The starting design is a nanobody (VHH) of 126 residues, modelled against AP-1 complex subunit gamma-1 isoform X1 from Zeugodacus cucurbitae, possibly a single domain of that protein.

Target sequence: MDRNPQGPILTVLNKNDLLVQLVPVRRNDHLQIFMTTTNNSPTTLEEYICQAAVPRAFSLQMLSPSAMVLPPGGVITQELRVVSTSNAILRMRLRILYTVDGQLVVEQTEVTGFPDAALE

Starting design: QVQLVESGGGLVQPGGSLRLSCAASGSTSGVVSRGWYRQAPGKQRELVAHIFRSGTTSYADSVKGRFTISRDNAKNTVYLQMNSLKPEDTAVYYCNEITANYLTGNPWDLDALESWGQGTQVTVSS

The predicted pose of the binder on its target:
Amino acid sequence: MDRNPQGPILTVLNKNDLLVQLVPVRRNDHLQIFMTTTNNSPTTLEEYICQAAVPRAFSLQMLSPSAMVLPPGGVITQELRVVSTSNAILRMRLRILYTVDGQLVVEQTEVTGFPDAALE
Amino acid sequence: QVQLVESGGGLVQPGGSLRLSCAASGSTSGVVSRGWYRQAPGKQRELVAHIFRSGTTSYADSVKGRFTISRDNAKNTVYLQMNSLKPEDTAVYYCNEITANYLTGNPWDLDALESWGQGTQVTVSS
């Protein structure tokens, strides 16, 4: 069965000229999530790391980000894959870490509005 | 499972120096950063310094120019060299390690991606 419904774009952070968006895509056996992090500031961000947590009913895999340095106007992409072991509704907690001029910045948010991750 | 053991705390006069050590035992796979936090009586725990996998360092403004974080990867040990100590540096200093970039669990708390030592006391007093 070839179904590929794309869910809505989820804006999960828009702060300090940093925009983080998730684009969930339903696959036959998992939810594929494309994360983009866009630096709209005039400064370079370094040591970029995204951490994620999902409830026990889900299995999460995070692939490597496209980069860990984000110059002005740059974009980092990162793929996540989620498999549900139940009919629970997906919630995800994200923590974004990076440095600006040697200062650590930590932002944390919770994301809802995902399409159904229990796809099979 | 990582265990972190701090050492090197003690009593020192203002203007003095101490060097803290944090030895890690267990797997170093997936280490993102290692760092030091401190907590003074009646205050919240605050960041002091981080060293990232790349070797890049980050410091709180209150310690810049006085404290230096470093590491010895062969010994799985991170150090905090503290110079020009002031009474306001008096605190329990905790070593921290962040490993793994995702978690599944119940409760699902991102703080579980961090490991903490038991702390070492630093007292700056004449």

Numbering is sequential along each chain and follows no antibody scheme. The binder's CDR2 sits against target E47, T99 and G102 to L104. Its long CDR3 makes backbone hydrogen bonds with target A52, V54 and R56, lays W108 and L110 across the neighbouring surface, and forms salt bridges with target R95.

All structures here are computed, and every statement about binding comes from a prediction for the interface, with nothing measured. Each trial modifies the best design so far, called the incumbent.

## Trial 1: position 103

The replacement is L to G at position 103, in CDR3. The leucine packs against target A53, and its backbone bonds to target A52 and V54. Next to the incumbent, the variant is predicted to bind better, and it takes over.

The pose shifts. G103 pairs its backbone with target M62, while binder Y102 leaves target L60 for L63, S64 and P65. Binder T104 and G105 lose their contacts with target V54 and R56. Glycine's small size and flexibility probably let the loop settle along a different stretch of the target.

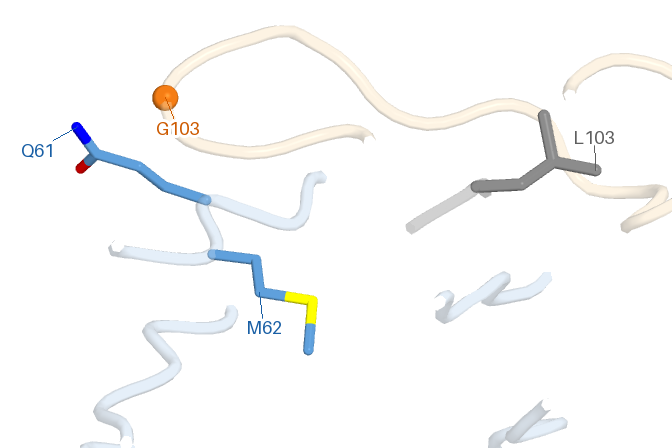
L to G at position 103 near target Q61 and M62, with the old binder laid onto the new pose, the old side chain gray, the new one orange and target residues blue. In every panel, a dashed line is a polar contact in that particular model; the text goes by what most predictions agree on, which may be fewer bonds.

## Trial 2: position 113

L to Y at position 113 changes a CDR3 residue that rests on target Q51. The variant's affinity is estimated to be higher than the incumbent's, so the tyrosine stays.

Y113 packs on target Q51 and A52 and hydrogen-bonds to the A52 backbone. Binder D111 loses its salt bridge with target R95, but the backbone of binder L110 now bonds to that arginine, and binder I98 meets target L97. A broad ring plausibly covers this strand better than leucine does.

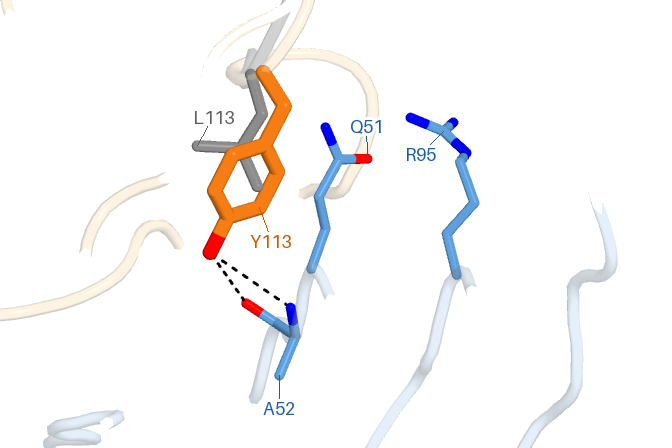
L to Y at position 113, with target Q51, A52 and R95.

## Trial 3: positions 54, 103 and 106

Three replacements come together: S to R at position 54, G to F at position 103 and N to M at position 106. S54, in CDR2, hydrogen-bonds to target E47. In CDR3, G103 bonds through its backbone to target Q61 and M62, and N106 pairs with and packs on target L60. Judged against the incumbent, the set is predicted to weaken binding greatly, and it is dropped.

Neither F103 nor M106 keeps a steady contact, and R54 only grazes the target. Losing the backbone pairing along target L60 to M62 is the likely cost, though no single replacement can be blamed.

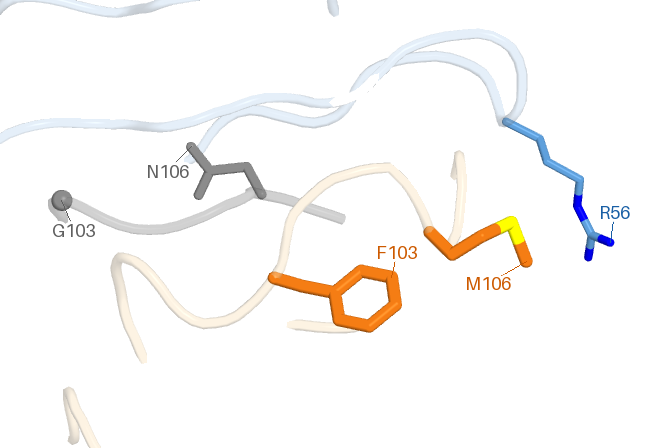
N to M at position 106 and G to F at position 103, with target R56 and the old binder laid onto the new pose.

## Trial 4: positions 99 and 104

This trial combines T to Y at position 99 with T to R at position 104, both in CDR3. Binder T99 bonds through its backbone to target Q51, and T104 brushes target L60 to M62. The variant is predicted to bind worse than the incumbent and is set aside.

Y99 keeps the backbone bond, while R104 finds no steady partner. Binder Y102 loses its packing on target M62 and L63, so the pair may unsettle the loop between them.

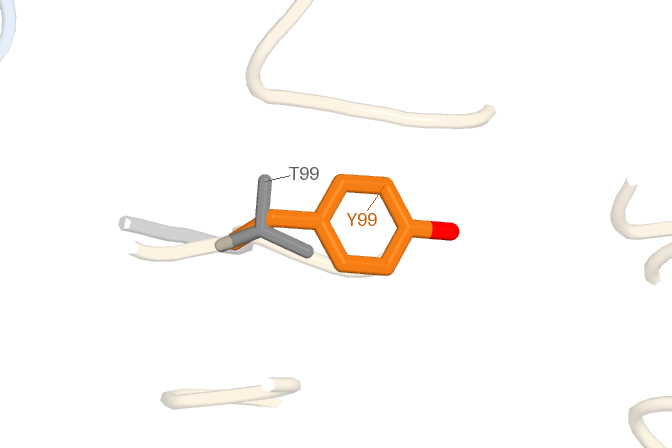
T to Y at position 99, with no target residue close enough to be drawn.

## Trial 5: position 107

P to T at position 107 alters a CDR3 residue in only light contact with target A52 to V54. Estimated affinity is lower than the incumbent's, and the proline remains.

T107 gains a backbone bond with target V54, as does binder W108, but binder N106 stops packing on target L60 and I98 leaves target L97. Proline may hold the loop in a useful shape that the added hydrogen bonds cannot make up for.

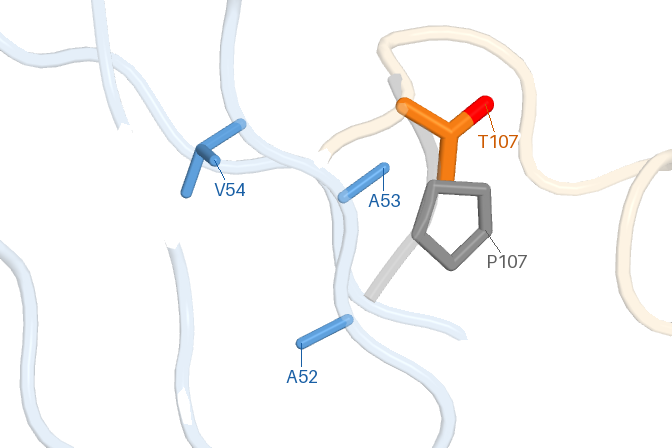
P to T at position 107, with target A52, A53 and V54.

## Trial 6: position 58

The replacement is S to Q at position 58, in CDR2, where the serine hydrogen-bonds to the backbone of target G102 and L104. Judged against the incumbent, it is expected to diminish binding, and it is not kept.

Q58 packs along target G102 to L104 without making those bonds, and binder Y59 loses its backbone bonds to target G102 and Q103. A long polar side chain may fit poorly this close to the target's turn.

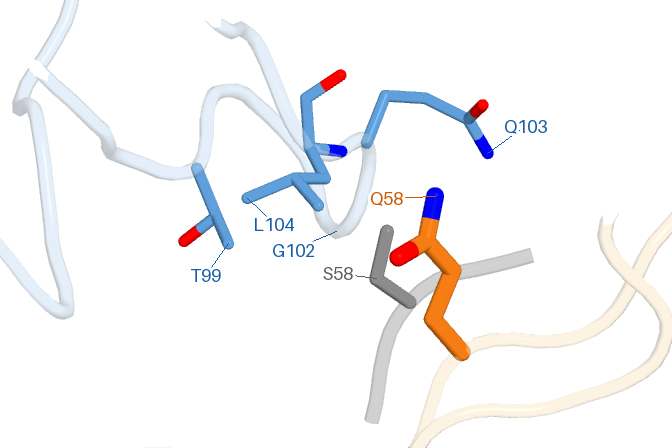
S to Q at position 58, with target T99, G102, Q103 and L104.

## Trial 7: positions 99, 105 and 106

The CDR3 replacements are T to Y at position 99, G to T at position 105 and N to S at position 106. Binder T99 has its backbone bond to target Q51, G105 skims target L60, and N106 pairs with and packs on L60. Next to the incumbent, the variant is predicted to bind better, and all three are carried forward.

Y99 preserves the backbone bond and T105 stays at the fringe. S106 keeps the asparagine's contacts and adds a side-chain bond to the target L60 backbone. That may help, but the credit cannot be divided, and Y99 also appears in the unsuccessful trial 4.

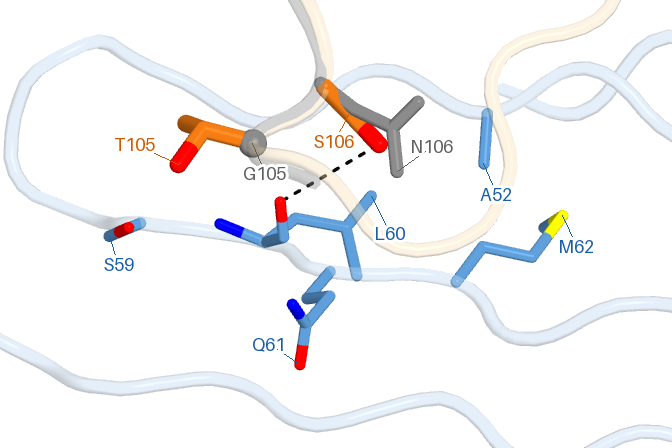
N to S at position 106 and G to T at position 105, with target A52 and S59 to M62.

## Trial 8: position 113

Y to L at position 113 restores the original residue in place of a tyrosine that covers target Q51 and A52 and bonds to the A52 backbone. The variant's affinity is estimated to be lower than the incumbent's, so Y113 stays.

L113 packs on target Q51 and bonds to it through its backbone, but does not reach A52. Together with trial 2, this suggests that the extra reach matters.

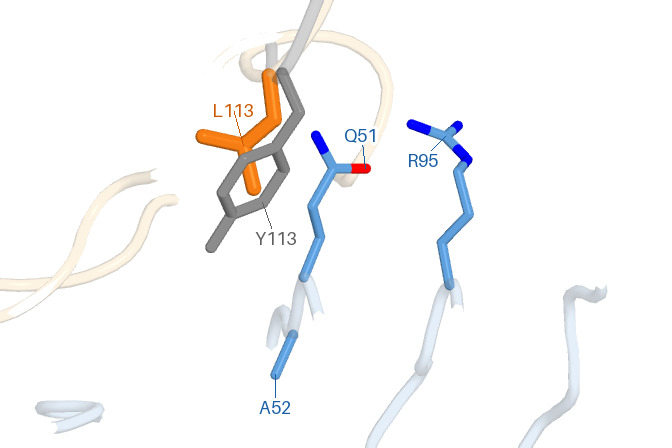
Y to L at position 113, with target Q51, A52 and R95.

## Trial 9: positions 57 and 58

CDR2 receives T to I at position 57 and S to V at position 58. T57 is in marginal contact with target G102, and S58 bonds to the backbone of target G102 and L104. The pair is predicted to improve binding over the incumbent, and both are adopted.

I57 has no steady contact, while V58 packs on target T99, G102 and Q103. Binder Y59 loses its backbone bond with target G102. Compact nonpolar packing may suit this spot better than serine's bonds or glutamine's length, although an indirect effect of I57 cannot be excluded.

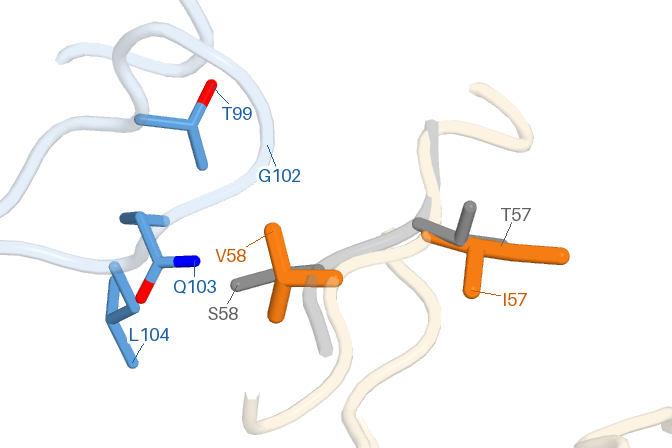
S to V at position 58 and T to I at position 57, with target T99, G102, Q103 and L104.

## Trial 10: position 106

S to G at position 106 removes a side chain from a residue that packs on target L60 and pairs with its backbone. The variant and the incumbent are predicted to bind about equally well, and the serine is retained.

G106 keeps the backbone pairing but not the packing, and binder D109 loses a salt bridge with target R93. The main chain appears to do most of the work here.

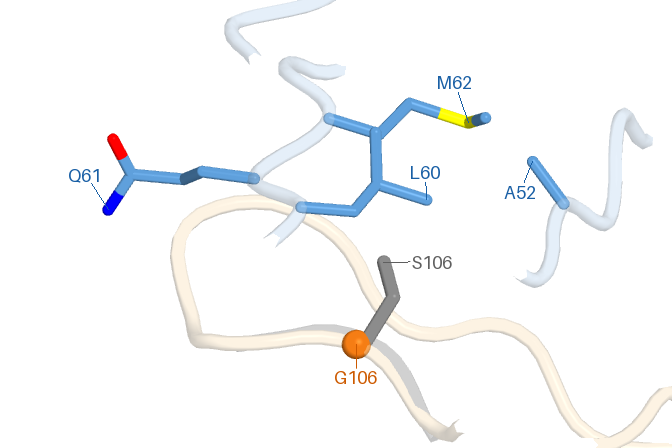
S to G at position 106, with target A52, L60, Q61 and M62.

## Trial 11: position 54

S to R at position 54 is now tried alone, again replacing the serine that hydrogen-bonds to target E47. Estimated affinity is close to the incumbent's, which stays in place.

R54 packs on target M68 and forms no salt bridge with E47. One contact may offset the other. This tolerance points to the CDR3 replacements as the likelier trouble in trial 3.

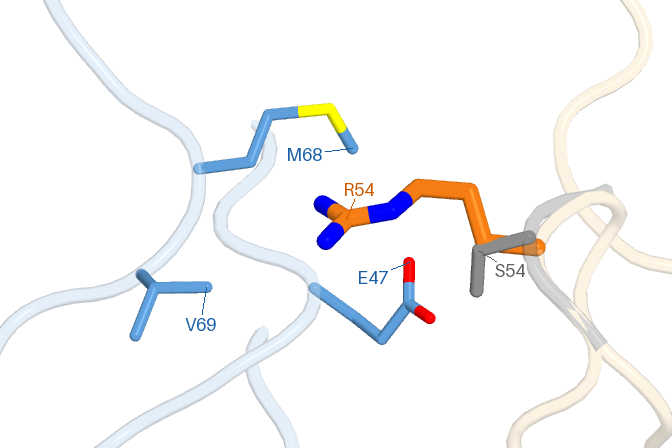
S to R at position 54, with target E47, M68 and V69.

## Trial 12: position 58

The replacement is V to P at position 58, where the valine lies against target T99, G102 and Q103. Judged against the incumbent, it is predicted to leave binding about the same, so V58 remains.

P58 packs on target T99, Q103 and L104, and binder Y59 regains its backbone bonds to target G102 and Q103. Their return brings no clear gain, suggesting that a compact nonpolar residue at 58 is enough.

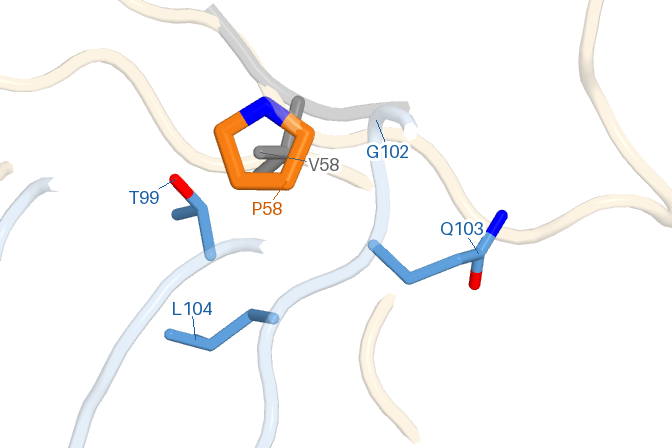
V to P at position 58, with target T99, G102, Q103 and L104.

## Trial 13: position 52

F to V at position 52 shrinks a CDR2 residue that packs on target E47 and T99. Next to the incumbent, the variant is predicted to bind far worse, and it is discarded.

V52 touches only E47, and binder V58 loses contact with target G102. The ring probably fills the space between two target segments and supports the packing around it, which valine is too short to do.

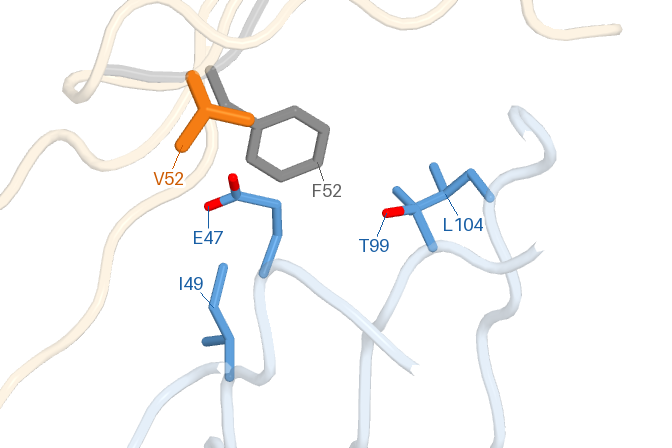
F to V at position 52, with target E47, I49, T99 and L104.

## Trial 14: position 113

Y to F at position 113 removes the hydroxyl from the tyrosine that packs on target Q51 and A52 and bonds to the A52 backbone. The variant's affinity is estimated to be similar to the incumbent's, and the tyrosine is kept.

F113 retains the packing without the bond. Since leucine fares worse here, the aromatic ring is the likely source of the benefit.

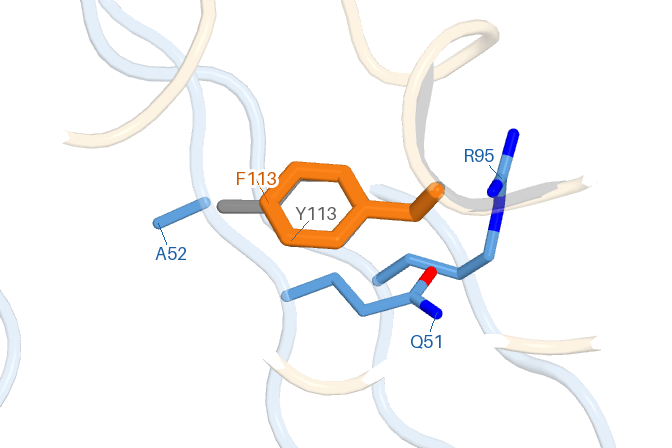
Y to F at position 113, with target Q51, A52 and R95.

## Trial 15: position 56

T to S at position 56 trims a CDR2 residue that packs on and hydrogen-bonds to target E47. No appreciable change in binding is predicted, and the incumbent stands.

S56 makes the same contacts. A hydroxyl facing the carboxylate seems sufficient, with threonine's methyl adding little.

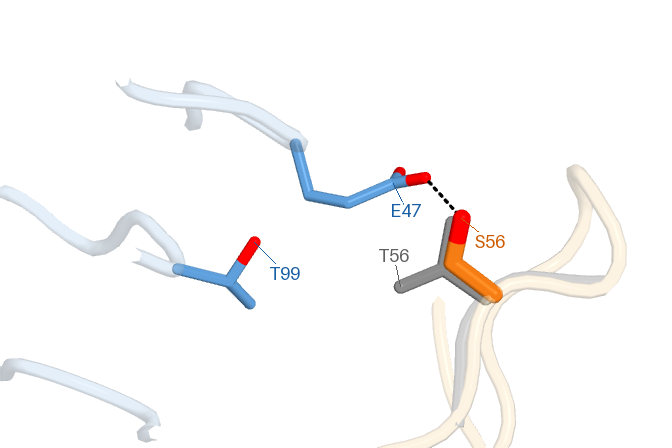
T to S at position 56, with target E47 and T99.

## Trial 16: positions 56, 102 and 113

The replacements are T to R at position 56, Y to M at position 102 and Y to N at position 113. T56 bonds to target E47. Binder Y102 packs along target M62 to P65 and bonds to the target C50 backbone, while Y113 covers target Q51 and A52. The variant is predicted to bind far worse than the incumbent and is rejected.

R56 of the binder forms salt bridges with target E46 and E47, but M102 has no steady contact and N113 reaches only Q51. Binder G103 and S106 lose their backbone bonds to target Q61 and L60. Removing both rings probably loosens CDR3 more than the salt bridges can offset, though the effects are not separated.

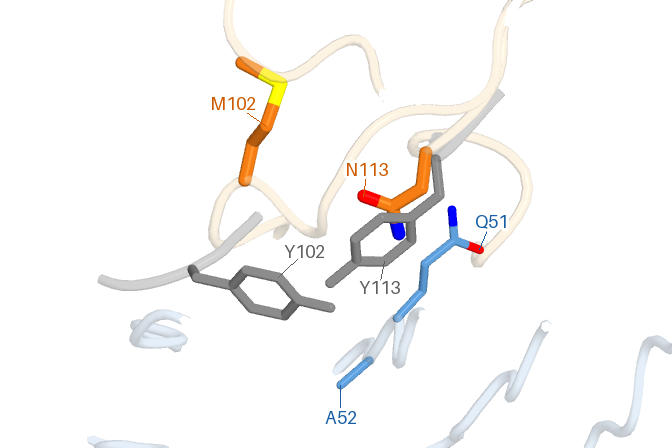
Y to M at position 102 and Y to N at position 113, with target Q51 and A52 and the old binder laid onto the new pose.

## Trial 17: position 104

T to R at position 104 is tried alone, on a threonine that lightly touches target L60 to M62. Estimated affinity is close to the incumbent's, and T104 stays.

R104 is just as peripheral. This variant carries both replacements from trial 4 without a penalty, so that earlier loss seems to depend on the surrounding sequence.

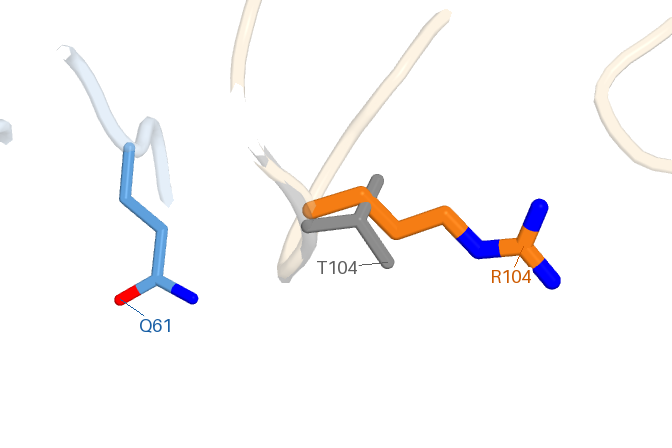
T to R at position 104, with target Q61.

## The best design and what the target favors

The best design comes from trial 9. It carries I57, V58, Y99, G103, T105, S106 and Y113, and is predicted to bind far better than the starting design, with a confidently modelled interface.

Final design: QVQLVESGGGLVQPGGSLRLSCAASGSTSGVVSRGWYRQAPGKQRELVAHIFRSGTIVYADSVKGRFTISRDNAKNTVYLQMNSLKPEDTAVYYCNEIYANYGTTSPWDLDAYESWGQGTQVTVSS

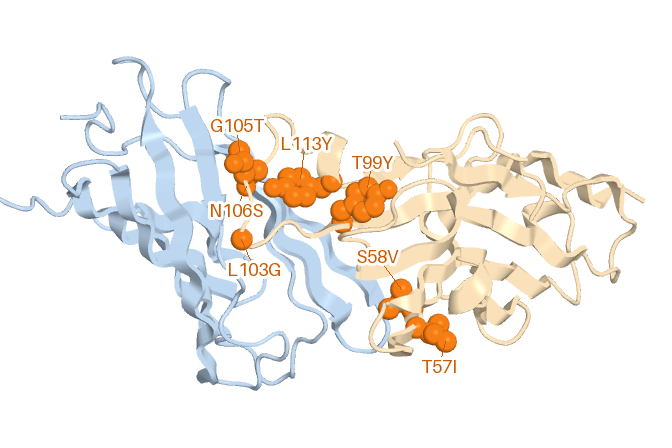
The whole final complex, with the target pale blue, the binder pale orange and side chains that differ from the start as orange spheres.

The predictions favor aromatic rings at binder position 52, against target E47 and T99, and at 113, where tyrosine or phenylalanine covers target Q51 and A52. Binder Y102, along target M62 to P65, also looks important, although it is never replaced alone. Binder L110 and D109 contact the target around R93 and R95, but neither is varied.

CDR3 appears to need close backbone pairing with target L60 to M62, which goes with glycine at 103, a small residue at 106 and proline at 107. In CDR2, the favored residues are compact and nonpolar at 58, while either threonine or serine serves at 56. Binder positions 54 and 104 tolerate arginine without gaining from it.

The predictions argue against shrinking the aromatic residues, putting bulk at 103, placing glutamine at 58, or accepting new hydrogen bonds and salt bridges at the expense of the loop's fit.